# Varying a nanobody against the folate enzyme HPPK

A proline in a surface loop offers a binder both a ring to rest against and a backbone carbonyl to accept a hydrogen bond. It belongs to our target, 2-amino-4-hydroxy-6-hydroxymethyldihydropteridine pyrophosphokinase (HPPK) from Bacteroidota, and the sequence shown may be just one domain of the protein.

Target sequence: MARVFLLLGGNQGDRLKTLSRAKEEITQRIGELKRESSVYETAPWGFEGDAFFLNQLLVVETEMGAEAVLEAALDIENNLGRRRAEQHWAGRSMDIDILLYDNLIVDKKNLSIPHPRLHLRRFALEPLNEIAGDLEHPVLGKTMSTLLLECKDKLTVTALVDK

Starting nanobody (VHH, 119 residues): EVQLVESGGGLVKPGGSLRLSCAASGFTFNTLFMAWFRQAPGKEREFVSKIWLDGTINYADSVKGRFTISRDNAKNSLYLQMNSLRAEDTAVYYCARVEISEVGFEIIWGQGTLVTVSS

The predicted pose of the binder on its target:
């Protein structure tokens, strides 16, 4: 069994409904949900005026290898994207990123674990700090709480109250 | 551009020893650590050992007590002394350098050197 950290994110449509659907698909197809962060909102920043991004971190226990998890995550993204297009809306509806897979370091053409930019993004570090602040980054050798303190990303990231 | 070239692989009997070398070239301001990984046929690439910039060393449990990582900073070289070799140590061994920058971390791999442990 492996512990996988999956970061969900979307900025279009009914984002809470899409997050909930993605979580259901992940639980059915990847593994048992062990922990979940609050849902975080990132305010719009700069041009385009898209809706706020919503992010949520899930910790899943799985028997699947890292590449199998990636394949499942991509398929779930595609399913959610197709449903969005059929409902009057075209564009990206949900991203599922693998942030961590136990303490493994994987670097393949289409799969990098730990995610090479997680330490640069407050929307990844805030939920990581919430549910695993003492966890050490296997490459950088710092805890998630330390990485958050050092993070230079200036976007406002706010935990949503459970509604 | 950083390049890593491994050498020292070959055929060895169980219980034998080999010493792998990795020659590094190129600019290296952002190095966090250097490491050895290995990949057996049909398996994912797995961690073997790493040495951090400050000299701290880590080993995978499967090789502790049998393998020793070392480096020579003057020669820009990384070494892996492999003793008490077993059939399950058969793999392609890769040297790796992990670098960090403002755009994230990056792993630079060598081409690999084959180690075969067989009667």
């Amino acid at each position: 069994m492996a512990r996988v950290f999956l970061l969900l994110g979307g900025n279009q449509g009914d984002r809470l409904k899409t997050l909930s659907r993605a979580k259901e698909e992940i639980t059915q197809r990847i593994g048992e949900l062990k922990r979940e962060s609050s849902v975080y909102e990132t305010a719009p920043w700069g041009f385009e005026g898209d809706a706020f991004f919503l992010n949520q971190l899930l910790v899943v226990e799985t028997e699947m290898g890292a590449e199998a998890v990636l394949e499942a995550a991509l398929d779930i993204e595609n399913n959610l994207g197709r449903r969005r297009a059929e409902q009057h809306w075209a564009g990206r509806s949900m991203d599922i990123d693998i942030l961590l897979y136990d303490n493994l370091i994987v670097d393949k053409k289409n799969l990098s674990i730990p995610h090479p930019r997680l330490h640069l993004r407050r929307f990844a570090l805030e939920p990581l700090n919430e549910i695993a602040g003492d966890l050490e980054h296997p490459v950088l050798g710092k805890t998630m709480s330390t990485l958050l303190l050092e993070c230079k990303d200036k976007l406002t990231v706010t935990a949503l109250v459970d509604k | 551009e950083v390049q890593l070239v491994e050498s020292g692989g070959g055929l060895v009997k169980p219980g034998g020893s080999l010493r792998l070398s990795c020659a590094a070239s190129g600019f290296t301001f952002n190095t966090l650590f250097m490491a050895w990984f290995r990949q057996a046929p049909g398996k994912e690439r797995e961690f073997v050992s790493k040495i951090w910039l400050d000299g701290t060393i880590n080993y995978a449990d499967s090789v502790k007590g049998r393998f020793t990582i070392s480096r020579d900073n003057a020669k820009n070289s990384l070494y892996l002394q492999m003793n008490s070799l077993r059939a399950e140590d058969t793999a392609v061994y890769y040297c790796a350098r992990v670098e960090i920058s403002e755009v994230g971390f990056e792993i630079i791999w060598g081409q690999g050197t084959l180690v075969t442990v067989s009667s």

Every structure and outcome here is computed, and none has been checked by experiment. Residues are numbered sequentially along each chain, without an antibody numbering scheme.

The proline is target Pro116. In the starting model, Phe105 in the binder's CDR3 loop makes a backbone hydrogen bond with it and nestles among target Pro114, His115, Pro116, His137 and Val139. Binder Phe33 meets target Val139, binder Lys50 bonds to the backbone of target Pro138, and binder Trp52 covers target Leu140 and Gly141. Elsewhere, binder Phe37 rests on target Ile105, while binder Ile107 and Trp109 meet target Asp107.

Each mutant is made from the current lead, the best design so far, and compared with it.

## F105S and I107R

What happens when CDR3 takes serine at 105 and arginine at 107?

Result: Predicted binding is weaker, and the starting design remains the current lead.

Serine is too small and polar to replace a ring lying against target Pro116 and its neighbors. Arginine could in principle pair with target Asp107, where the isoleucine sits, but the mutant cannot be placed reliably, so there is no evidence that it does. The cost cannot be divided between the changes.

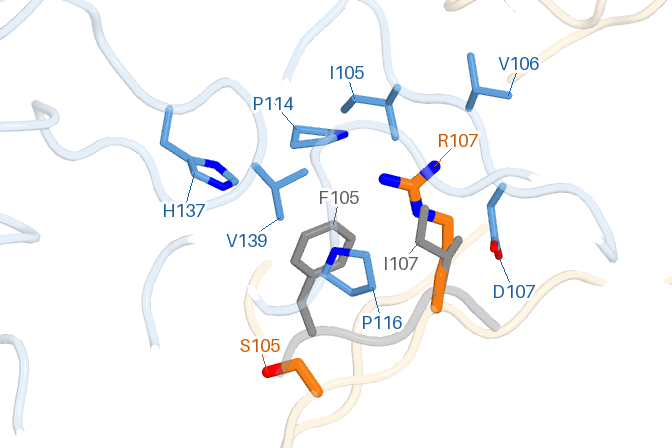
F105S and I107R laid onto the earlier design's pose, with old side chains gray, new ones orange and target residues, including Asp107, Pro116 and Val139, blue. These views use one predicted model apiece and draw its polar contacts as dashes; the text goes by what most predictions agree on, which may be fewer bonds.

## F105M

How does methionine compare with phenylalanine at binder position 105?

Result: The change is expected to hurt.

Methionine is hydrophobic, but flexible where phenylalanine is flat and rigid. The model finds no dependable binding position for this mutant. One inference is that the target's patch of prolines and histidines asks for shape as well as greasiness.

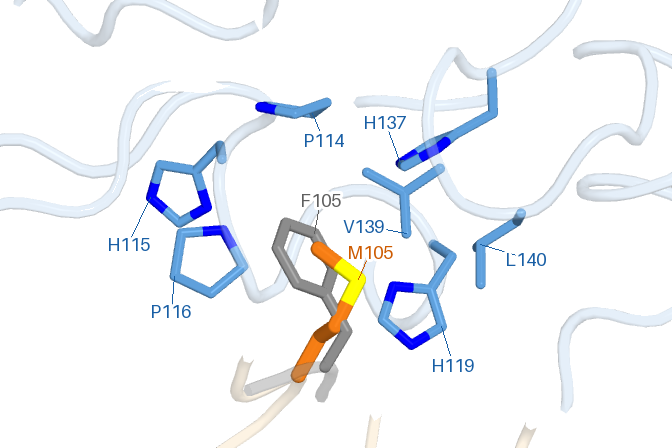
F105M beside target Pro114, His115, Pro116, His137 and Val139.

## F105V

What about valine at the same CDR3 position?

Result: Valine is computed to be unfavorable, so Phe105 stays.

The docking is again uncertain. A short, branched side chain probably cannot span the surface from target Pro114 to Val139 as the ring does.

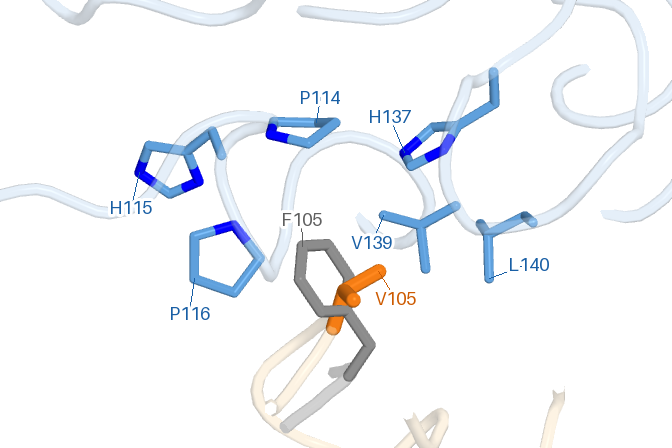
F105V laid onto the earlier design's pose, with target Pro114, Pro116, His137 and Val139.

## V103D

What does aspartate do in place of Val103 in CDR3?

Result: Predicted binding is stronger, and this mutant becomes the current lead.

Both residues only graze target Arg117 and Leu120, so the contacts do not explain the gain. A negative charge may suit the neighborhood of Arg117, or a polar group may suit an exposed spot, but no salt bridge appears in the model.

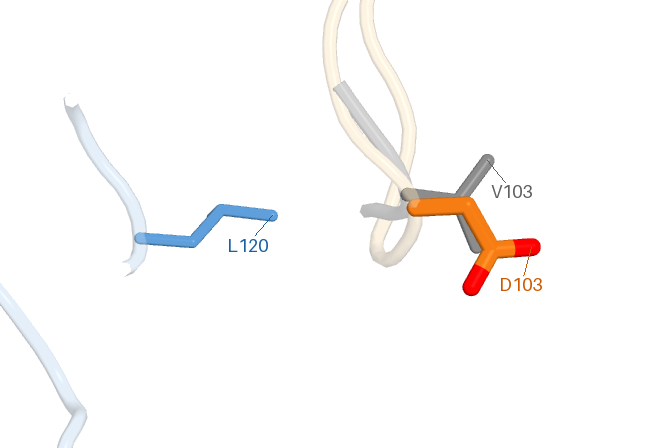
V103D near target Leu120.

## S101T and F105Y

With Asp103 in place, how does CDR3 respond to threonine at 101 and tyrosine at 105?

Result: The pair is expected to hurt and is not kept.

Neither serine nor threonine at 101 holds a lasting contact with the target. Binder Tyr105 lies against target His119, His137, Val139 and Leu140, giving up phenylalanine's packing along Pro114 to Pro116 and its backbone bond to Pro116. Binder Lys50 picks up a bond to the backbone of target Pro138. The lost grip around Pro116 may outweigh that addition, though this mutant alone cannot say which change is responsible.

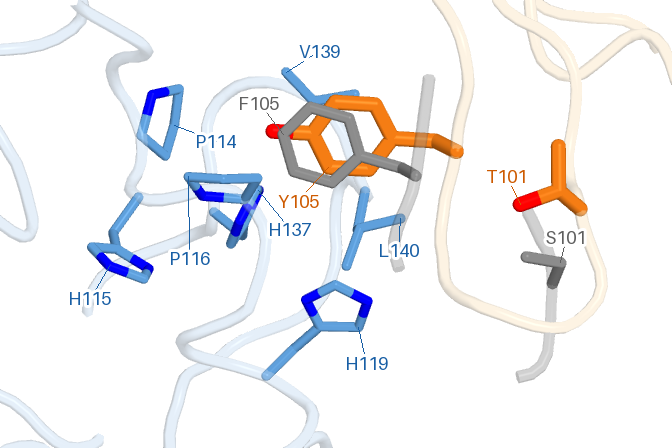
S101T and F105Y with target Pro116, His119, His137, Val139 and Leu140.

## E102K and F105Y

What if tyrosine at 105 comes with lysine in place of CDR3's Glu102?

Result: Predicted binding is much weaker.

In the current lead, Glu102 just brushes target Leu120 and Phe105 sits against target Pro116. The mutant yields no trustworthy arrangement to compare. Reversing the charge on a loop that passes target Arg117 could be costly, but that is an inference from a double change.

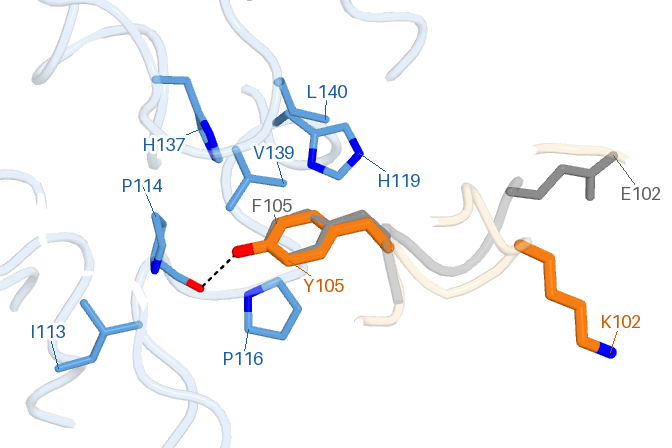
E102K and F105Y with target Pro114, Pro116, His119 and His137.

## G104F and F105V

Suppose the CDR3 ring moves back one place, with phenylalanine at 104 and valine at 105. How does that fare?

Result: The combination is computed to be strongly unfavorable.

Binder Gly104 skims target Pro116, Arg117, His119 and Leu120. This mutant adds bulk there while removing the ring at 105, and it has no convincing bound structure. Valine at 105 is already unfavorable alone in the starting design, so both changes may contribute.

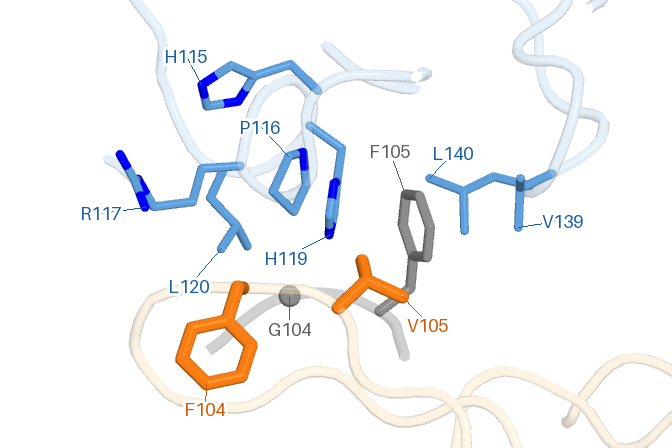
G104F and F105V with target Pro116, Arg117, His119, Leu120 and Val139.

## G104Y

What does tyrosine at binder position 104 do when Phe105 is left alone?

Result: It is expected to hurt a great deal.

Glycine's light contact with the target gives way to a complex that cannot be modelled with confidence. There may be no room for a ring so close to target Pro116 and Arg117, or CDR3 may need a backbone bend that glycine makes easily. Either reading fits both aromatic residues tried here.

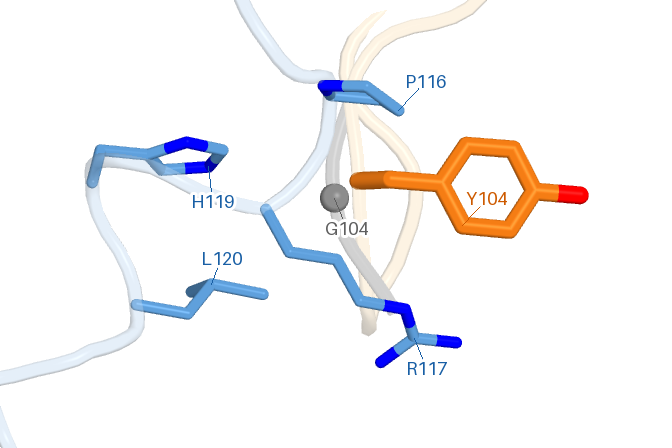
G104Y beside target Pro116, Arg117, His119 and Leu120.

## F105Y

How does tyrosine at binder position 105 behave on its own?

Result: The change is computed to be favorable, and the current lead now carries Asp103 and Tyr105.

Tyrosine keeps the backbone bond to target Pro116 and the packing against His115, Pro116, His137 and Val139. It also reaches target Leu140 and trades packing on Pro114 for a hydrogen bond to that residue's backbone. A ring with a hydroxyl plausibly suits a surface edged by backbone carbonyls.

The earlier F105Y pairs differ from this mutant only by S101T or E102K. Those changes therefore carry a predicted cost alongside Tyr105, although the residues they replace hardly meet the target.

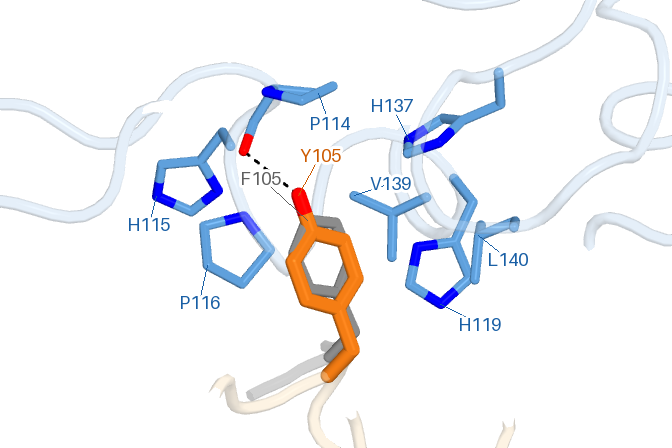
F105Y among target Pro114, His115, Pro116, His137, Val139 and Leu140.

## F33Y and Y105F

What follows when Phe33 in CDR1 becomes tyrosine and position 105 returns to phenylalanine?

Result: Predicted binding is stronger. The current lead now has Tyr33, Asp103 and Phe105.

Where binder Phe33 leans on target Val139, Tyr33 hydrogen-bonds to its backbone. Binder Phe105 loses tyrosine's bond to target Pro114 but retains the other contacts. This mutant differs from the earlier V103D lead only by F33Y and outranks it, which points to Tyr33, probably through its new hydrogen bond.

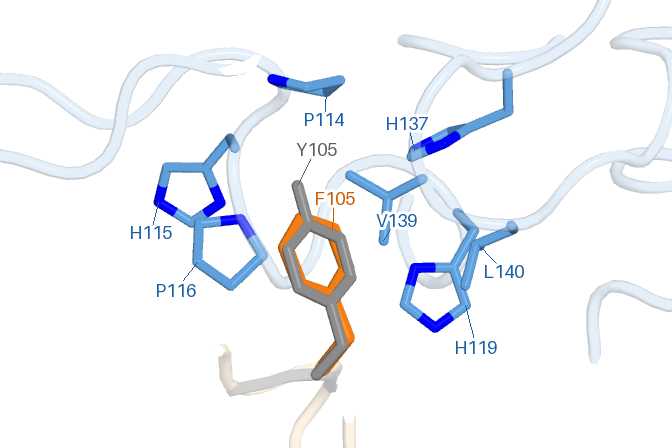
Y105F among target Pro114, His115, Pro116, His137, Val139 and Leu140.

## I100L and I107L

Does it matter if the CDR3 isoleucines at 100 and 107 become leucines?

Result: Together they are expected to hurt, and both isoleucines stay.

Binder Leu100 settles against target His119, whereas isoleucine only grazes His119 and Leu140. Binder Leu107 keeps contact with target Asp107 and adds target Ile105, and binder Phe105 picks up target Pro114. This added packing does not account for the outcome. The loop may prefer isoleucine's branching close to the backbone at one or both positions.

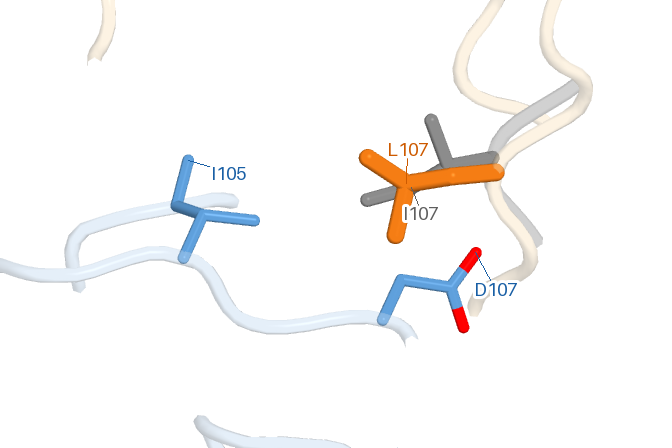
I107L beside target Ile105 and Asp107.

## V98L

What is the effect of lengthening Val98, near the base of CDR3, to leucine?

Result: Predicted binding is far weaker.

Leucine presses on target Val139, which valine scarcely reaches, while binder Phe105 loses contact with target Leu140. The larger side chain may act as a wedge that disturbs nearby packing, though the visible shift is modest for so large a penalty.

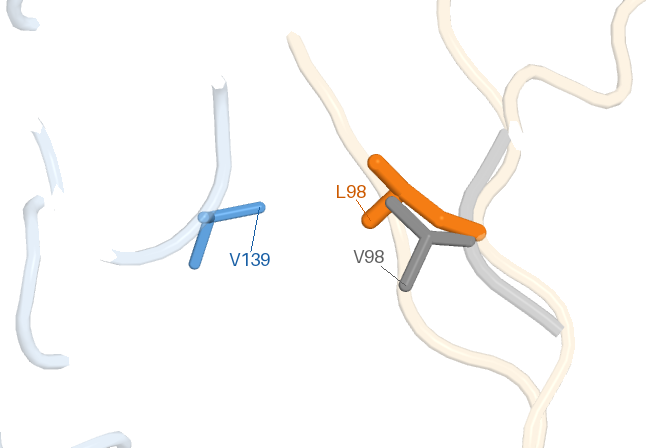
V98L next to target Val139.

## Y33L

How does leucine compare with tyrosine at position 33 in CDR1?

Result: The change is computed to be highly unfavorable.

Leucine's side chain cannot make tyrosine's hydrogen bond to the backbone of target Val139, and the mutant's placement becomes uncertain. Phenylalanine also lacks the hydroxyl yet supports a defined interface, which suggests that the ring itself matters too.

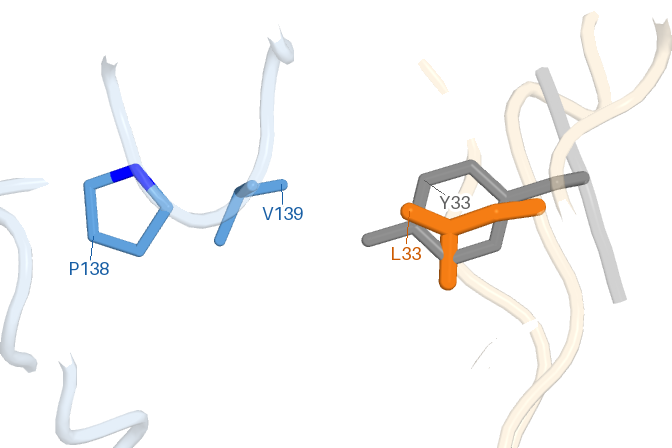
Y33L near target Pro138 and Val139.

## E102M

What happens when uncharged methionine replaces Glu102 in CDR3?

Result: The swap is expected to hurt.

Either side chain makes only glancing contact with target Leu120, and binder Phe105 gains packing on target Pro114, so the contacts offer no clear cause. Taken with the lysine mutant, this hints that a negative charge is useful on this part of CDR3.

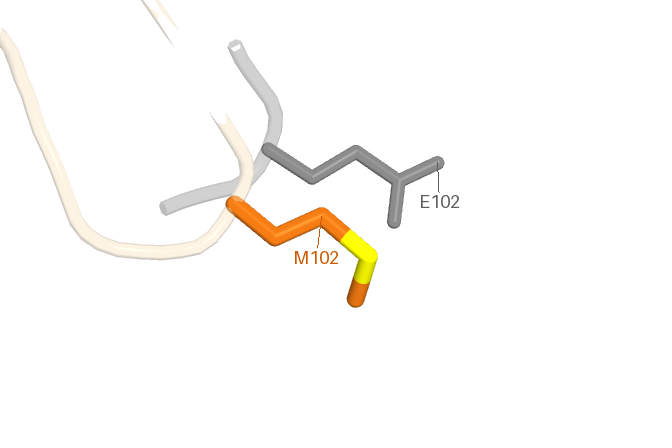
E102M, with no target residue close enough to be drawn.

## I107V

What does trimming the binder's Ile107 to valine do at the end of CDR3?

Result: Predicted binding is weaker.

Isoleucine rests on target Asp107, while valine merely brushes it and target Ile105. The binder's framework Trp109 also loses its hydrogen bond to Asp107. New packing appears, with binder Glu44 on target Leu104, binder Val98 on target Val139 and binder Phe105 on target Pro114, but apparently does not compensate. Isoleucine may help hold this edge of the interface in position.

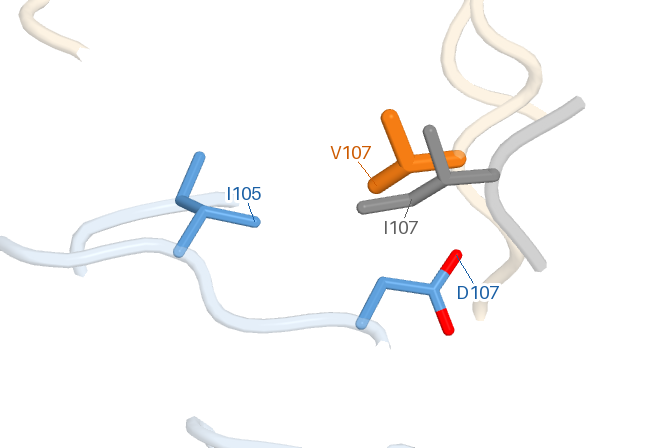
I107V beside target Ile105 and Asp107.

## W52H

How does histidine fare in place of Trp52 in CDR2?

Result: It is computed to be unfavorable, and the current lead stands.

Tryptophan lies on target Gly141, where the lack of a side chain lets a broad ring approach the backbone. The smaller histidine finds no stable contact. Binder Leu32 and Phe105 both lose target Leu140, although binder Glu44 gains target Leu104 and Phe105 gains target Pro114. The large ring probably helps seat the binder on the loop carrying Leu140.

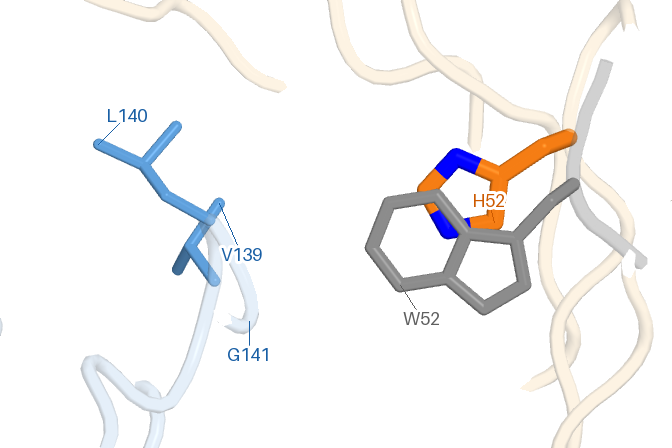
W52H near target Val139, Leu140 and Gly141.

## The overall best: F33Y with V103D

The best design of the series differs from the start by F33Y and V103D. Its predicted binding is much stronger, and its interface is modelled with confidence.

Final sequence: EVQLVESGGGLVKPGGSLRLSCAASGFTFNTLYMAWFRQAPGKEREFVSKIWLDGTINYADSVKGRFTISRDNAKNSLYLQMNSLRAEDTAVYYCARVEISEDGFEIIWGQGTLVTVSS

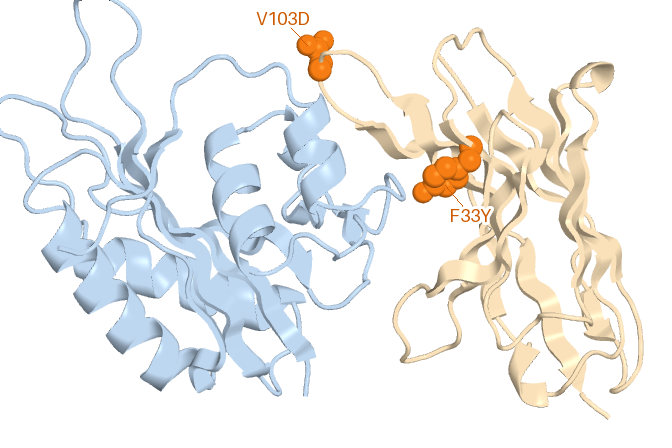
The whole final complex, with the target pale blue, the binder pale orange and the changed side chains, Tyr33 and Asp103, as orange spheres.

## What this target wants from a binder

The site is mostly loops, and the predictions favor aromatic rings laid against them, backed by hydrogen bonds to the target's backbone. Binder position 105 does best with phenylalanine or tyrosine against target Pro116, His137 and Val139. Tyrosine wins the direct comparison, but is untested alongside Tyr33. At binder position 33, tyrosine is preferred and bonds to the backbone of target Val139.

Around that center, the models favor binder Trp52 over target Gly141, and binder Ile107 against target Asp107, where binder Trp109 adds a hydrogen bond. Binder Leu32 on target Leu140 and binder Phe37 on target Ile105 complete the interface, though these two and Trp109 are never varied. Lightly contacting CDR3 positions count as well, with valine preferred at 98, serine at 101, acidic residues at 102 and 103, and glycine at 104.

The predictions argue against removing the rings at 33 or 105, shrinking 52 or 107, adding bulk at 98 or 104, and losing the negative charge at 102. Extra packing alone is a poor guide, since several mutants gain contacts and are still predicted to bind more weakly.